# Shaping an antibody interface against zebrafish Ribonuclease-like 3

An arginine-rich surface poses two chemical problems at once. Each arginine ends in a positive charge that needs water or a polar partner, but it carries that charge on a hydrocarbon stem that can lie against nonpolar groups. The site considered here, on Ribonuclease-like 3 from Danio rerio, mixes several arginines with polar and hydrophobic residues across helices and loops. A binder has to accommodate them all.

The target sequence is: QPAEIRRRYEHFLTQHVYGGITEQTCDRVMRQRRITRFPTGNDCKEVNTFIQANGNHVRTVCTGGGTRQTDNRDLYMSNNQFTVITCTLRSGERHPNCRYRGKESSRKIVVACEGEWPTHYEKGVIV

The starting antibody Fv is: VH: QVQLVQSGAEVKKPGASVKVSCKAFGYTFTRHYIHWVRQAPGQGLEWVGWIDPGTGETNYAQKFQGRVTMTRDTSISTAYMELSRLRSDDTAVYYCARLSQIAFALDIWGQGTMVTVSS VL: DIQMTQSPSSVSASVGDRVTIACRASESISEALNWYQQRPGKAPQLLIYAANSLHSGVPSRFSGSGSGTDFTLTINSLQPEDFATYYCQQDFSESLTFGGGTKLEIK

A model of the two together, with the target as the first chain:
């Protein structure tokens, strides 16, 4: 794969994918992955969703396990639900002092695909 | 290429201190936690602690509280572990390892530093 | 601290065999479990993270499974280079712990 797509895919994995994520581990994962509002800043991110799955399972949304949405952004909605953990900021303003509440839910996920590679998490869809 | 290079072997007497260095190459040093793990001869792996090079924050295993200090110098991309009041059962290979943000696991390890404590 | 118990402590097997190594956590750790391989005289290397995800460059004959307290590393069709000691490690808490290791000896 082109190096630029690989970089965007790896960023997507860092931001949104971890099989070991739980409601209780939001603070640690957000902190140790250094997930902030902007890549170059330390402002706490308000909300971040993690997909509780391995990366290859998430990739299937771009390779037949998802349905292309009708807009022009190459967005695919997963055919099946994924367990997600939504980490929502509860206190703090700047890394590393951001504190989160985690909430587990089951959702279809919508991702942007560049070929077979998810590169952006758009949103979860409650069915 | 991504690697961690550690300082050379040390021989120390009981009661002394040792400071092991771990220099990072090929990635942004301040964005990945550094863990220290030791292995006594013929034994398994034992976690010593971690440092966040970006903030200087540390977390030590309870066994080493009060004897270990982890620091870093971001200008030379180097982490340090200092262990004081050495005793013979501190004889071990000491590894530094990087926390992968994707894997959330230790994906790059230094070559290890043998520390021998004997009279 | 979360205690990690590995079994067996050692195993001898032949090239081509299927080998299974178990790891048990003293409390539920969800899927926050990693596996490392350590060849004699070398630093450990990451094999599997988050219970079942293969690290980049790891041969597909390695697989991991489990959730909660019981985890398994499986090597299908054992190769000579798989002679090593294998460690599990929990990543659920800030205080990391390793299993005692399983030494795999190739006949």
């Amino acid at each position: 794969q082109p190096a630029e797509i690989r970089r965007r895919y790896e960023h997507f994995l860092t931001q949104h994918v971890y099989g070991g994520i739980t409601e209780q581990t939001c603070d640690r994962v957000m902190r140790q992955r250094r997930i902030t509002r902007f890549p170059t800043g330390n402002d706490c991110k308000e909300v971040n969703t993690f997909i509780q799955a391995n990366g290859n399972h998430v990739r299937t949304v771009c390779t037949g396990g998802g349905t292309r949405q009708t807009d022009n952004r190459d967005l695919y909605m997963s055919n099946n639900q994924f367990t997600v953990i939504t980490c929502t900021l509860r206190s703090g303003e700047r890394h590393p002092n951001c504190r989160y509440r985690g909430k587990e839910s089951s959702r279809k996920i919508v991702v942007a695909c560049e070929g077979e590679w998810p590169t952006h998490y758009e949103k979860g869809v409650i069915v | 290429q991504v690697q961690l290079v550690q300082s050379g072997a040390e021989v120390k007497k009981p009661g002394a201190s040792v400071k092991v260095s771990c220099k990072a190459f090929g990635y942004t040093f301040t964005r990945h936690y550094i863990h220290w793990v030791r292995q006594a001869p013929g034994q398994g792996l034992e976690w010593v602690g971690w440092i966040d090079p970006g903030t200087g924050e540390t977390n030590y295993a309870q066994k080493f509280q009060g004897r270990v200090t982890m620091t870093r110098d971001t200008s030379i991309s180097t982490a340090y572990m200092e262990l004081s009041r050495l005793r013979s059962d501190d004889t071990a290979v000491y590894y530094c390892a990087r926390l992968s943000q994707i894997a959330f696991a230790l994906d790059i390890w230094g070559q290890g530093t043998m520390v021998t404590v004997s009279s | 601290d979360i205690q990690m118990t590995q079994s067996p402590s050692s195993v001898s097997a032949s090239v081509g065999d299927r080998v299974t190594i178990a790891c048990r956590a003293s409390e539920s750790i969800s899927e926050a479990l990693n596996w490392y391989q350590q060849r004699p005289g070398k630093a450990p290397q990451l094999l599997i993270y988050a219970a079942n995800s293969l690290h980049s460059g790891v041969p597909s004959r390695f697989s991991g499974s489990g959730s909660g307290t019981d985890f398994t590393l499986t090597i299908n069709s054992l190769q000579p280079e798989d002679f090593a000691t294998y460690y599990c490690q929990q990543d659920f808490s800030e205080s990391l712990t390793f299993g005692g290791g399983t030494k795999l000896e190739i006949k």

Antibody residues carry the prefix HC for the heavy chain or LC for the light chain, and numbering is sequential along each chain shown. All structures and outcomes below are computed predictions, plausible but untested by experiment. Each step mutates the best design so far, called the parent, and is judged against it.

## The rim and the aromatic center

At the outset, HC F104 in CDR-H3 nestles among target Y18, R28, V29, Q32 and R33. Around this center, HC D52, LC D91 and LC E94 form salt bridges with target R34, R28 and R31, respectively.

In step 1, HC G54N is predicted to be a large loss for binding. The CDR-H2 glycine only grazes target R34, and asparagine does little more, brushing target R34 and H95. Elsewhere, HC D52 loses its salt bridge, while LC E31 settles against target G19. In this parent, the added side chain seems to disturb its surroundings without gaining a firm contact.

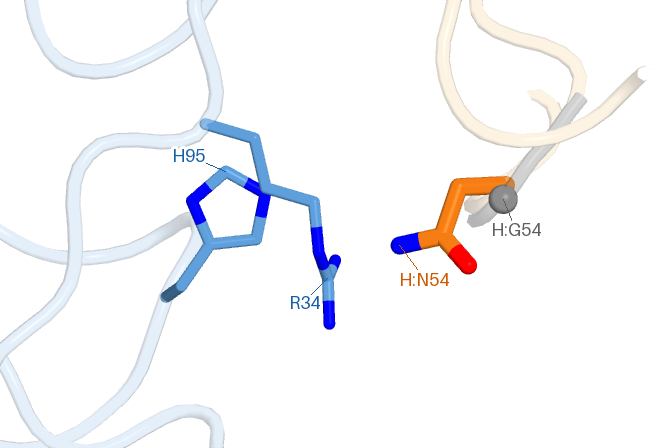
HC G54N near target R34 and H95, with the old side chain in gray, the new one in orange and target residues in blue. Only one of the repeated predictions is pictured each time, with dashes for its possible hydrogen bonds; the description keeps to bonds found in a majority of the models.

In step 2, the modelled grip of the LC E31Y variant on the target loosens. The CDR-L1 glutamate skims target G19 and G20, whereas tyrosine rests against target G19 and Q52. However, the hydrogen bond from HC Y33 to target R31 disappears, along with the HC D52 salt bridge and the contact of LC F92 with target T25. A bulky ring here may improve local packing at the expense of the wider fit.

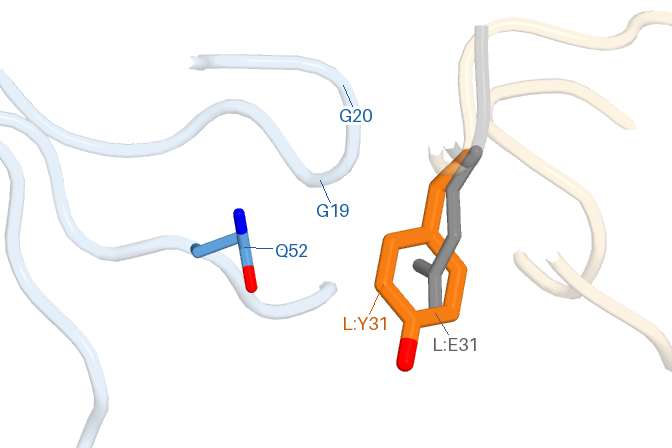
LC E31Y beside target G19, G20 and Q52.

Step 3 combines HC R31H, HC F104W and LC D91E, and the prediction classifies the mutant as strongly affinity-reducing. In the parent, HC R31 lies against target R34, HC F104 fills the center, and LC D91 bonds to target Y18 and R28. The mutant cannot be placed reliably on the target, so its contacts are unknown and no single mutation can be blamed.

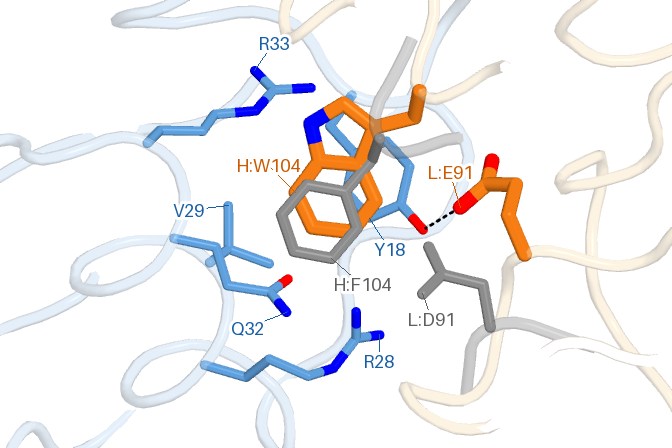
HC F104W and LC D91E with target Y18, R28, V29, Q32 and R33.

## CDR-H2 and CDR-L3 along the arginine-rich stretch

In step 4, HC G54K is a large computed loss for binding. Lysine lies along target R34, which glycine hardly reaches, while HC R31 leaves that arginine and HC Y33 loses its hydrogen bond to target R31. A positive charge is an unpromising neighbor for arginine, but neutral asparagine also fares badly, so this parent may simply accommodate a side chain here poorly.

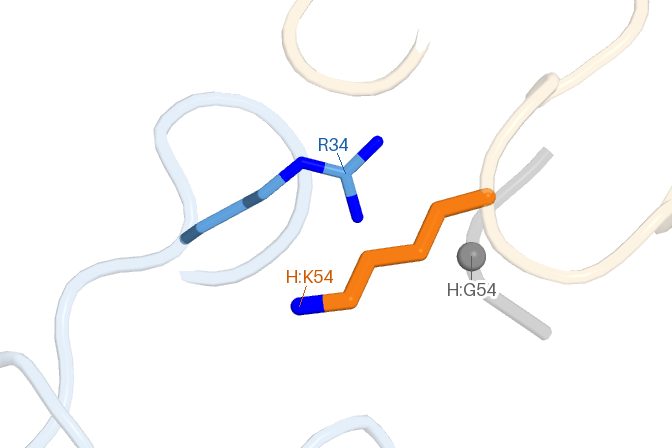
HC G54K next to target R34.

In step 5, the grip of the LC E94Y variant is expected to loosen. The CDR-L3 glutamate leans on target R28 and pairs with target R31. Tyrosine keeps the former contact and reaches target Q32, but cannot form the salt bridge. HC E57 takes over the pairing with target R31, apparently without making up the difference.

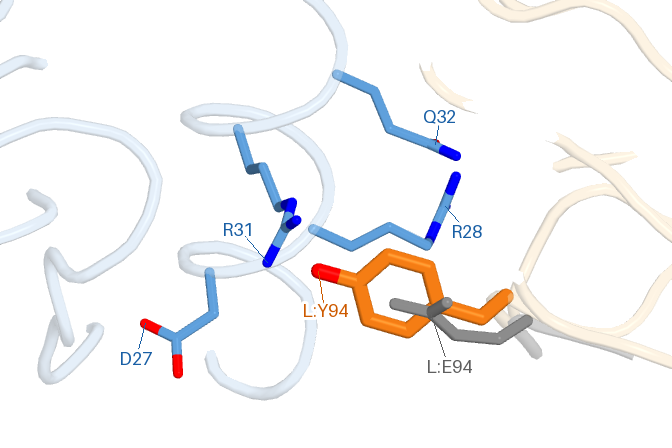
LC E94Y among target D27, R28, R31 and Q32.

The mutant in step 6, HC W50L, is classified as strongly affinity-reducing in the prediction. Tryptophan makes only glancing contact with target Q32, and leucine makes no lasting contact at all. The backbone at HC T30 and HC R31 gains hydrogen bonds to target R34, but HC L99 comes away from target Q32 and HC F104 from target R28. The large ring probably helps to support CDR-H3.

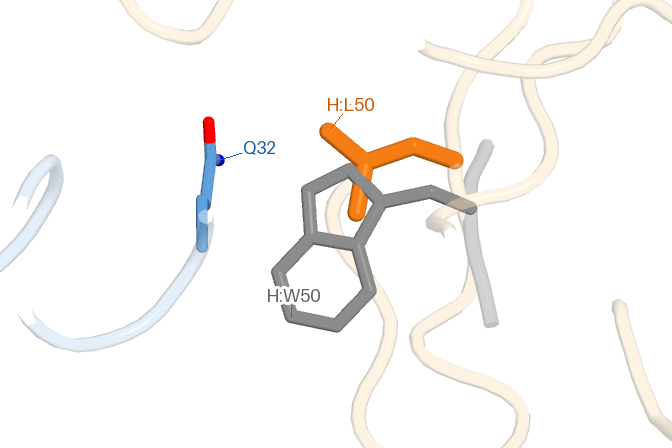
HC W50L near target Q32.

## The outer loops and the edge of CDR-H3

The parent is still the starting design. In step 7, the combination of HC R31E, HC G54N and LC E31G is a predicted gain for binding. HC R31 holds a positive charge close to target R34, and its glutamate replacement removes that repulsion while scarcely touching the arginine. HC N54 now rests on target R34. LC G31, like the glutamate before it, only skims target G19 and G20, but the LC N52 backbone and LC S53 gain hydrogen bonds to target N54. The HC D52 salt bridge and the HC Y33 hydrogen bond are lost.

Relief of repulsion is a plausible explanation, although no mutation can take sole credit. HC G54N is harmful alone, so its companions either outweigh it or change its effect. All three mutations are carried forward.

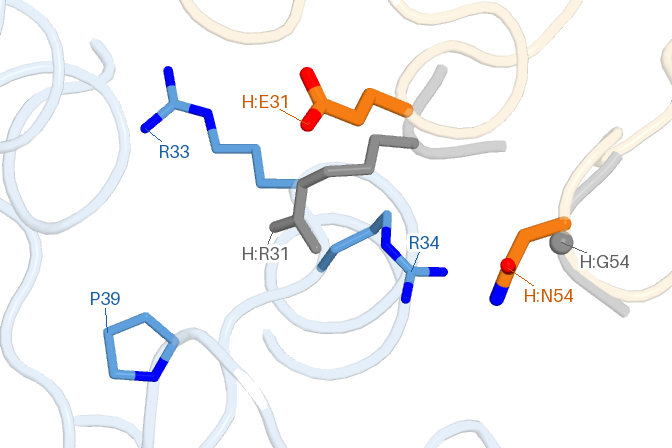
HC R31E and HC G54N with target R33, R34 and P39.

In step 8, the variant carrying HC N54D, HC Q101L and LC G31E has a much looser modelled grip. HC D54 trades packing for a salt bridge with target R34. HC L101 stays against target R33 but lacks the glutamine's hydrogen bond to that residue's backbone. LC E31 presses on target G19, while LC A50 loses contact there and the newly gained CDR-L2 hydrogen bonds to target N54 vanish. A new salt bridge evidently does not guarantee a better interface, and the parent stays.

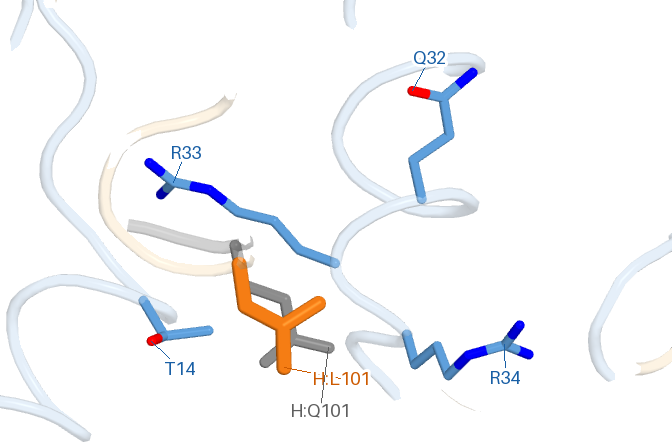
HC Q101L, one of the mutations in this step, with target T14, Q32, R33 and R34.

Step 9 makes HC Q101L alone, and its predicted classification is slightly affinity-enhancing. Like glutamine, leucine lies against target T14 and R33 and bonds to the arginine through its own backbone. The side-chain hydrogen bond appears dispensable, perhaps because leucine covers the same surface and is easier to remove from water. This mutation joins the parent. The comparison also points to HC N54D, LC G31E or both as the source of the loss in step 8.

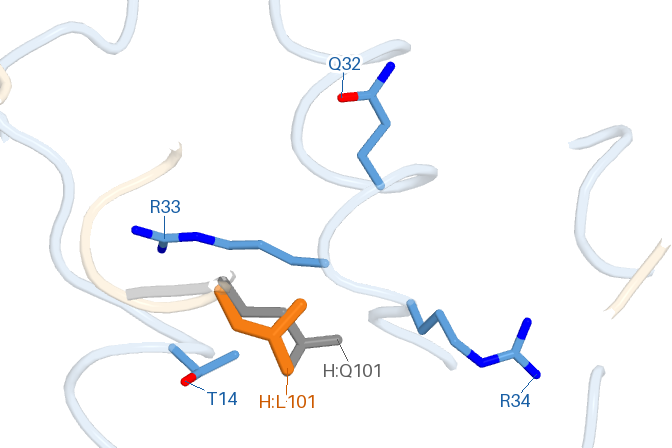
HC Q101L on its own, with target T14, Q32, R33 and R34.

## The heavy chain against the helices

In step 10, HC Y33S is a computed loss for binding. The CDR-H1 tyrosine lies against target Q32, and serine replaces that packing with a hydrogen bond. Although HC W50 and LC D91 gain contacts, HC F104 parts from target R33, LC A50 from target Y18, and LC S53 from target N54. A small polar group seems a poor substitute for the ring's broad surface.

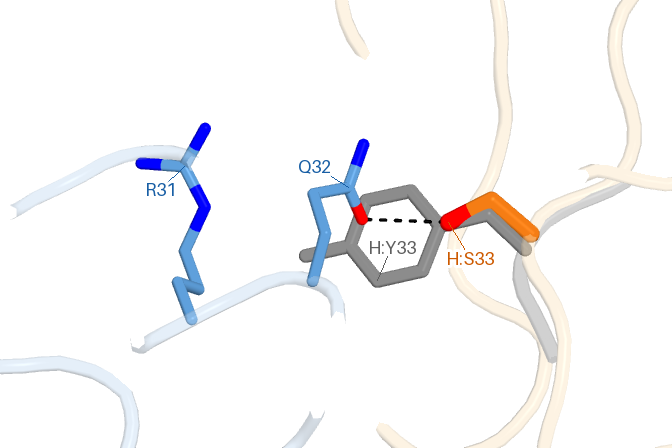
HC Y33S beside target R31 and Q32.

In step 11, the predicted grip of the HC A103P variant loosens sharply. Both residues merely brush target Y18, so direct contact does not explain the result. Proline restricts the backbone and removes its amide hydrogen, which may distort CDR-H3 right beside HC F104. Consistent with a wider shift, LC A50 loses target Y18 and LC S53 loses target N54.

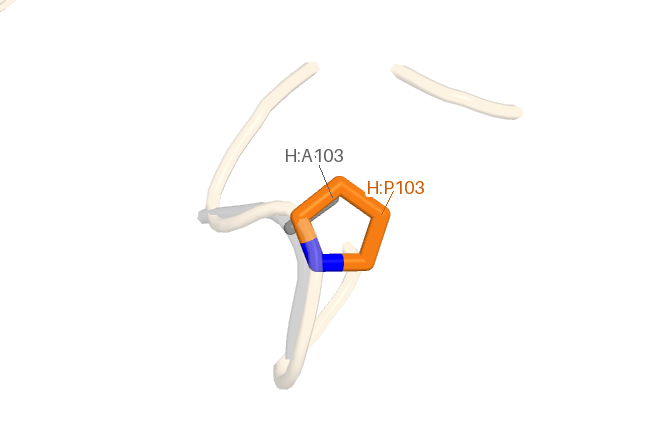
HC A103P, with no target residue near enough to be drawn.

The mutant in step 12, HC L101E, is computed to be strongly affinity-reducing. Glutamate retains the contact with target T14 and the backbone hydrogen bond to target R33, but it gives up leucine's packing against that arginine and forms no salt bridge with it. HC N54 and LC S53 also lose their partners. Since glutamine and leucine both suit this position, the likely cost is a partly buried, unpaired charge.

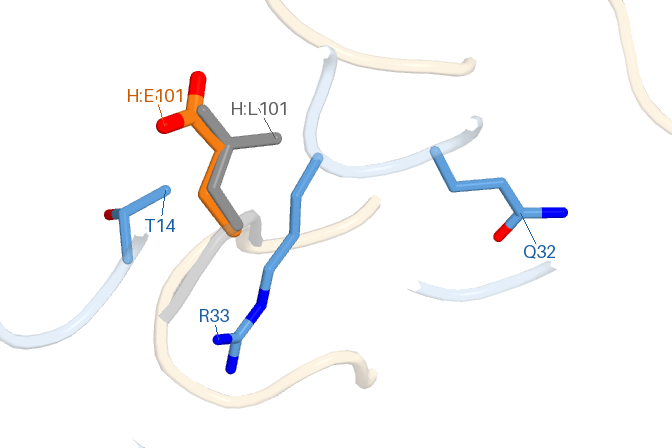
HC L101E with target T14, Q32 and R33.

## Around target R28 and Q32

The parent remains the design from step 9. In step 13, LC D91Q is a predicted gain for binding. The CDR-L3 aspartate holds target R28 through a salt bridge and a backbone hydrogen bond, whereas glutamine only lightly meets target Y18 and R28. HC N54 also stops resting on target R34. These lost contacts do not explain the gain, though a neutral amide may be cheaper to shield from water than a carboxylate. The mutation is carried forward.

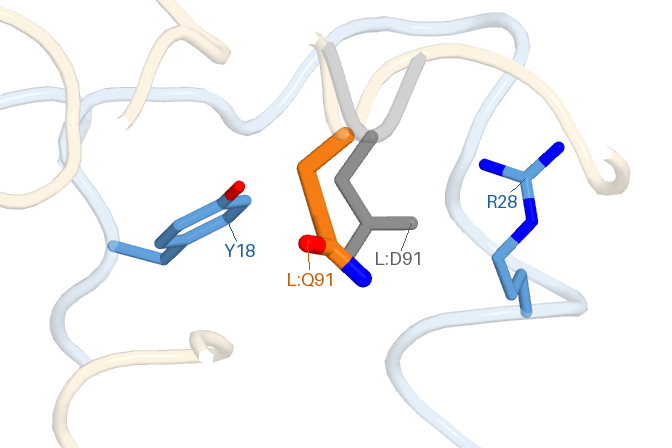
LC D91Q near target Y18 and R28.

In step 14, the modelled grip of the HC Y33D variant loosens. In place of the ring's packing against target Q32, aspartate makes a hydrogen bond to it and salt bridges to target R31 and R34. HC D52 also pairs with target R31, but LC E94 loses target R28 and R31, and HC F104 loses target R33. As with serine, removing the ring appears to unsettle the central packing, and the new polar bonds do not compensate.

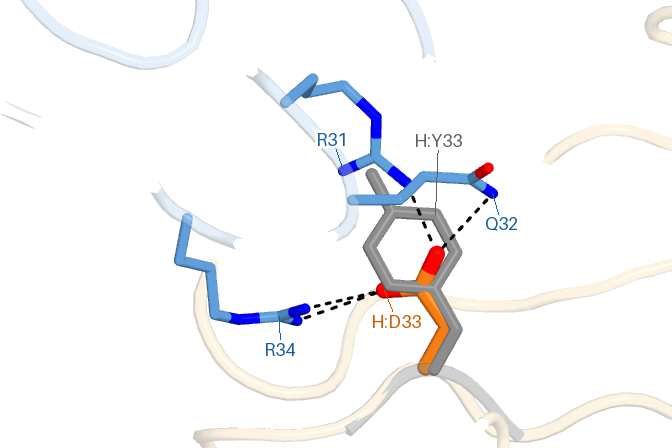
HC Y33D with target R31, Q32 and R34.

Step 15 combines HC T30E, HC H32Q and HC F104W, and the predicted classification is affinity-reducing. HC E30 gives up threonine's faint contact with target R34, and HC position 32 has no stable contact before or after. Tryptophan keeps most of phenylalanine's neighbors and adds a hydrogen bond to target Q32, but loses target R33. HC N54 engages target R34, while HC L101 shifts from target T14 toward R33 and CDR-L2 loses hydrogen bonds to target N54. The larger ring may reseat the antibody, but its effect is not isolated. The parent is retained.

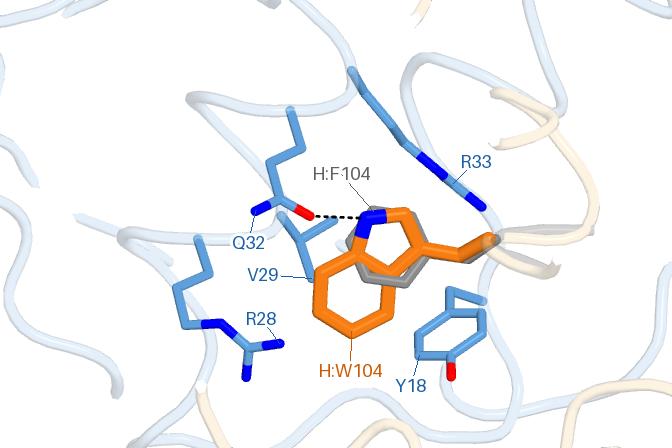
HC F104W among target Y18, R28, V29, Q32 and R33.

## The interface as a whole

The best design is the one from step 13, which carries HC R31E, HC G54N, HC Q101L, LC E31G and LC D91Q. It is predicted to bind far better than the starting antibody, and its interface is modelled with confidence.

Its sequence is: VH: QVQLVQSGAEVKKPGASVKVSCKAFGYTFTEHYIHWVRQAPGQGLEWVGWIDPNTGETNYAQKFQGRVTMTRDTSISTAYMELSRLRSDDTAVYYCARLSLIAFALDIWGQGTMVTVSS VL: DIQMTQSPSSVSASVGDRVTIACRASESISGALNWYQQRPGKAPQLLIYAANSLHSGVPSRFSGSGSGTDFTLTINSLQPEDFATYYCQQQFSESLTFGGGTKLEIK

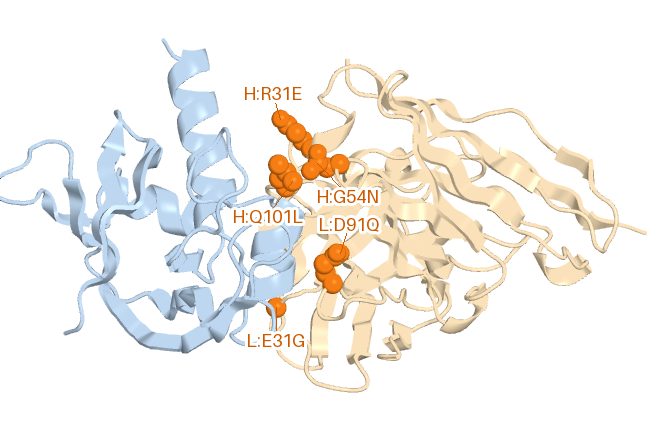
The whole final complex, with the target in pale blue, the antibody in pale orange and side chains that differ from the start as orange spheres.

The predictions favor a nonpolar CDR-H3 at the center of this charged site. HC F104 sits among target Y18, R28, V29, Q32 and R33, and HC I102 covers target E10 and L13. HC position 101 is best left uncharged against target T14, with leucine slightly ahead of glutamine. HC L99 and the ring of HC Y33 lie against target Q32, and HC W50 seems to provide support.

On the light chain, the favored design places LC A50 against target Y18 and G19, and LC F92 against target T22 and T25, while polar LC N52 and LC S53 bond to target N54. An acid is preferred at LC position 94, where it pairs with target R31, but neutral glutamine is preferred at LC position 91. At the rim, HC E31, HC N54 and LC G31 are supported only as a set.

The predictions argue against proline at HC position 103, tyrosine at LC position 31, smaller replacements for the rings of HC Y33 and HC W50, and probably positive charge beside target R34. They also discourage adding acids merely because arginines are near: at HC positions 33 and 101, the modelled interface does better with an uncharged side chain that fits closely against the target.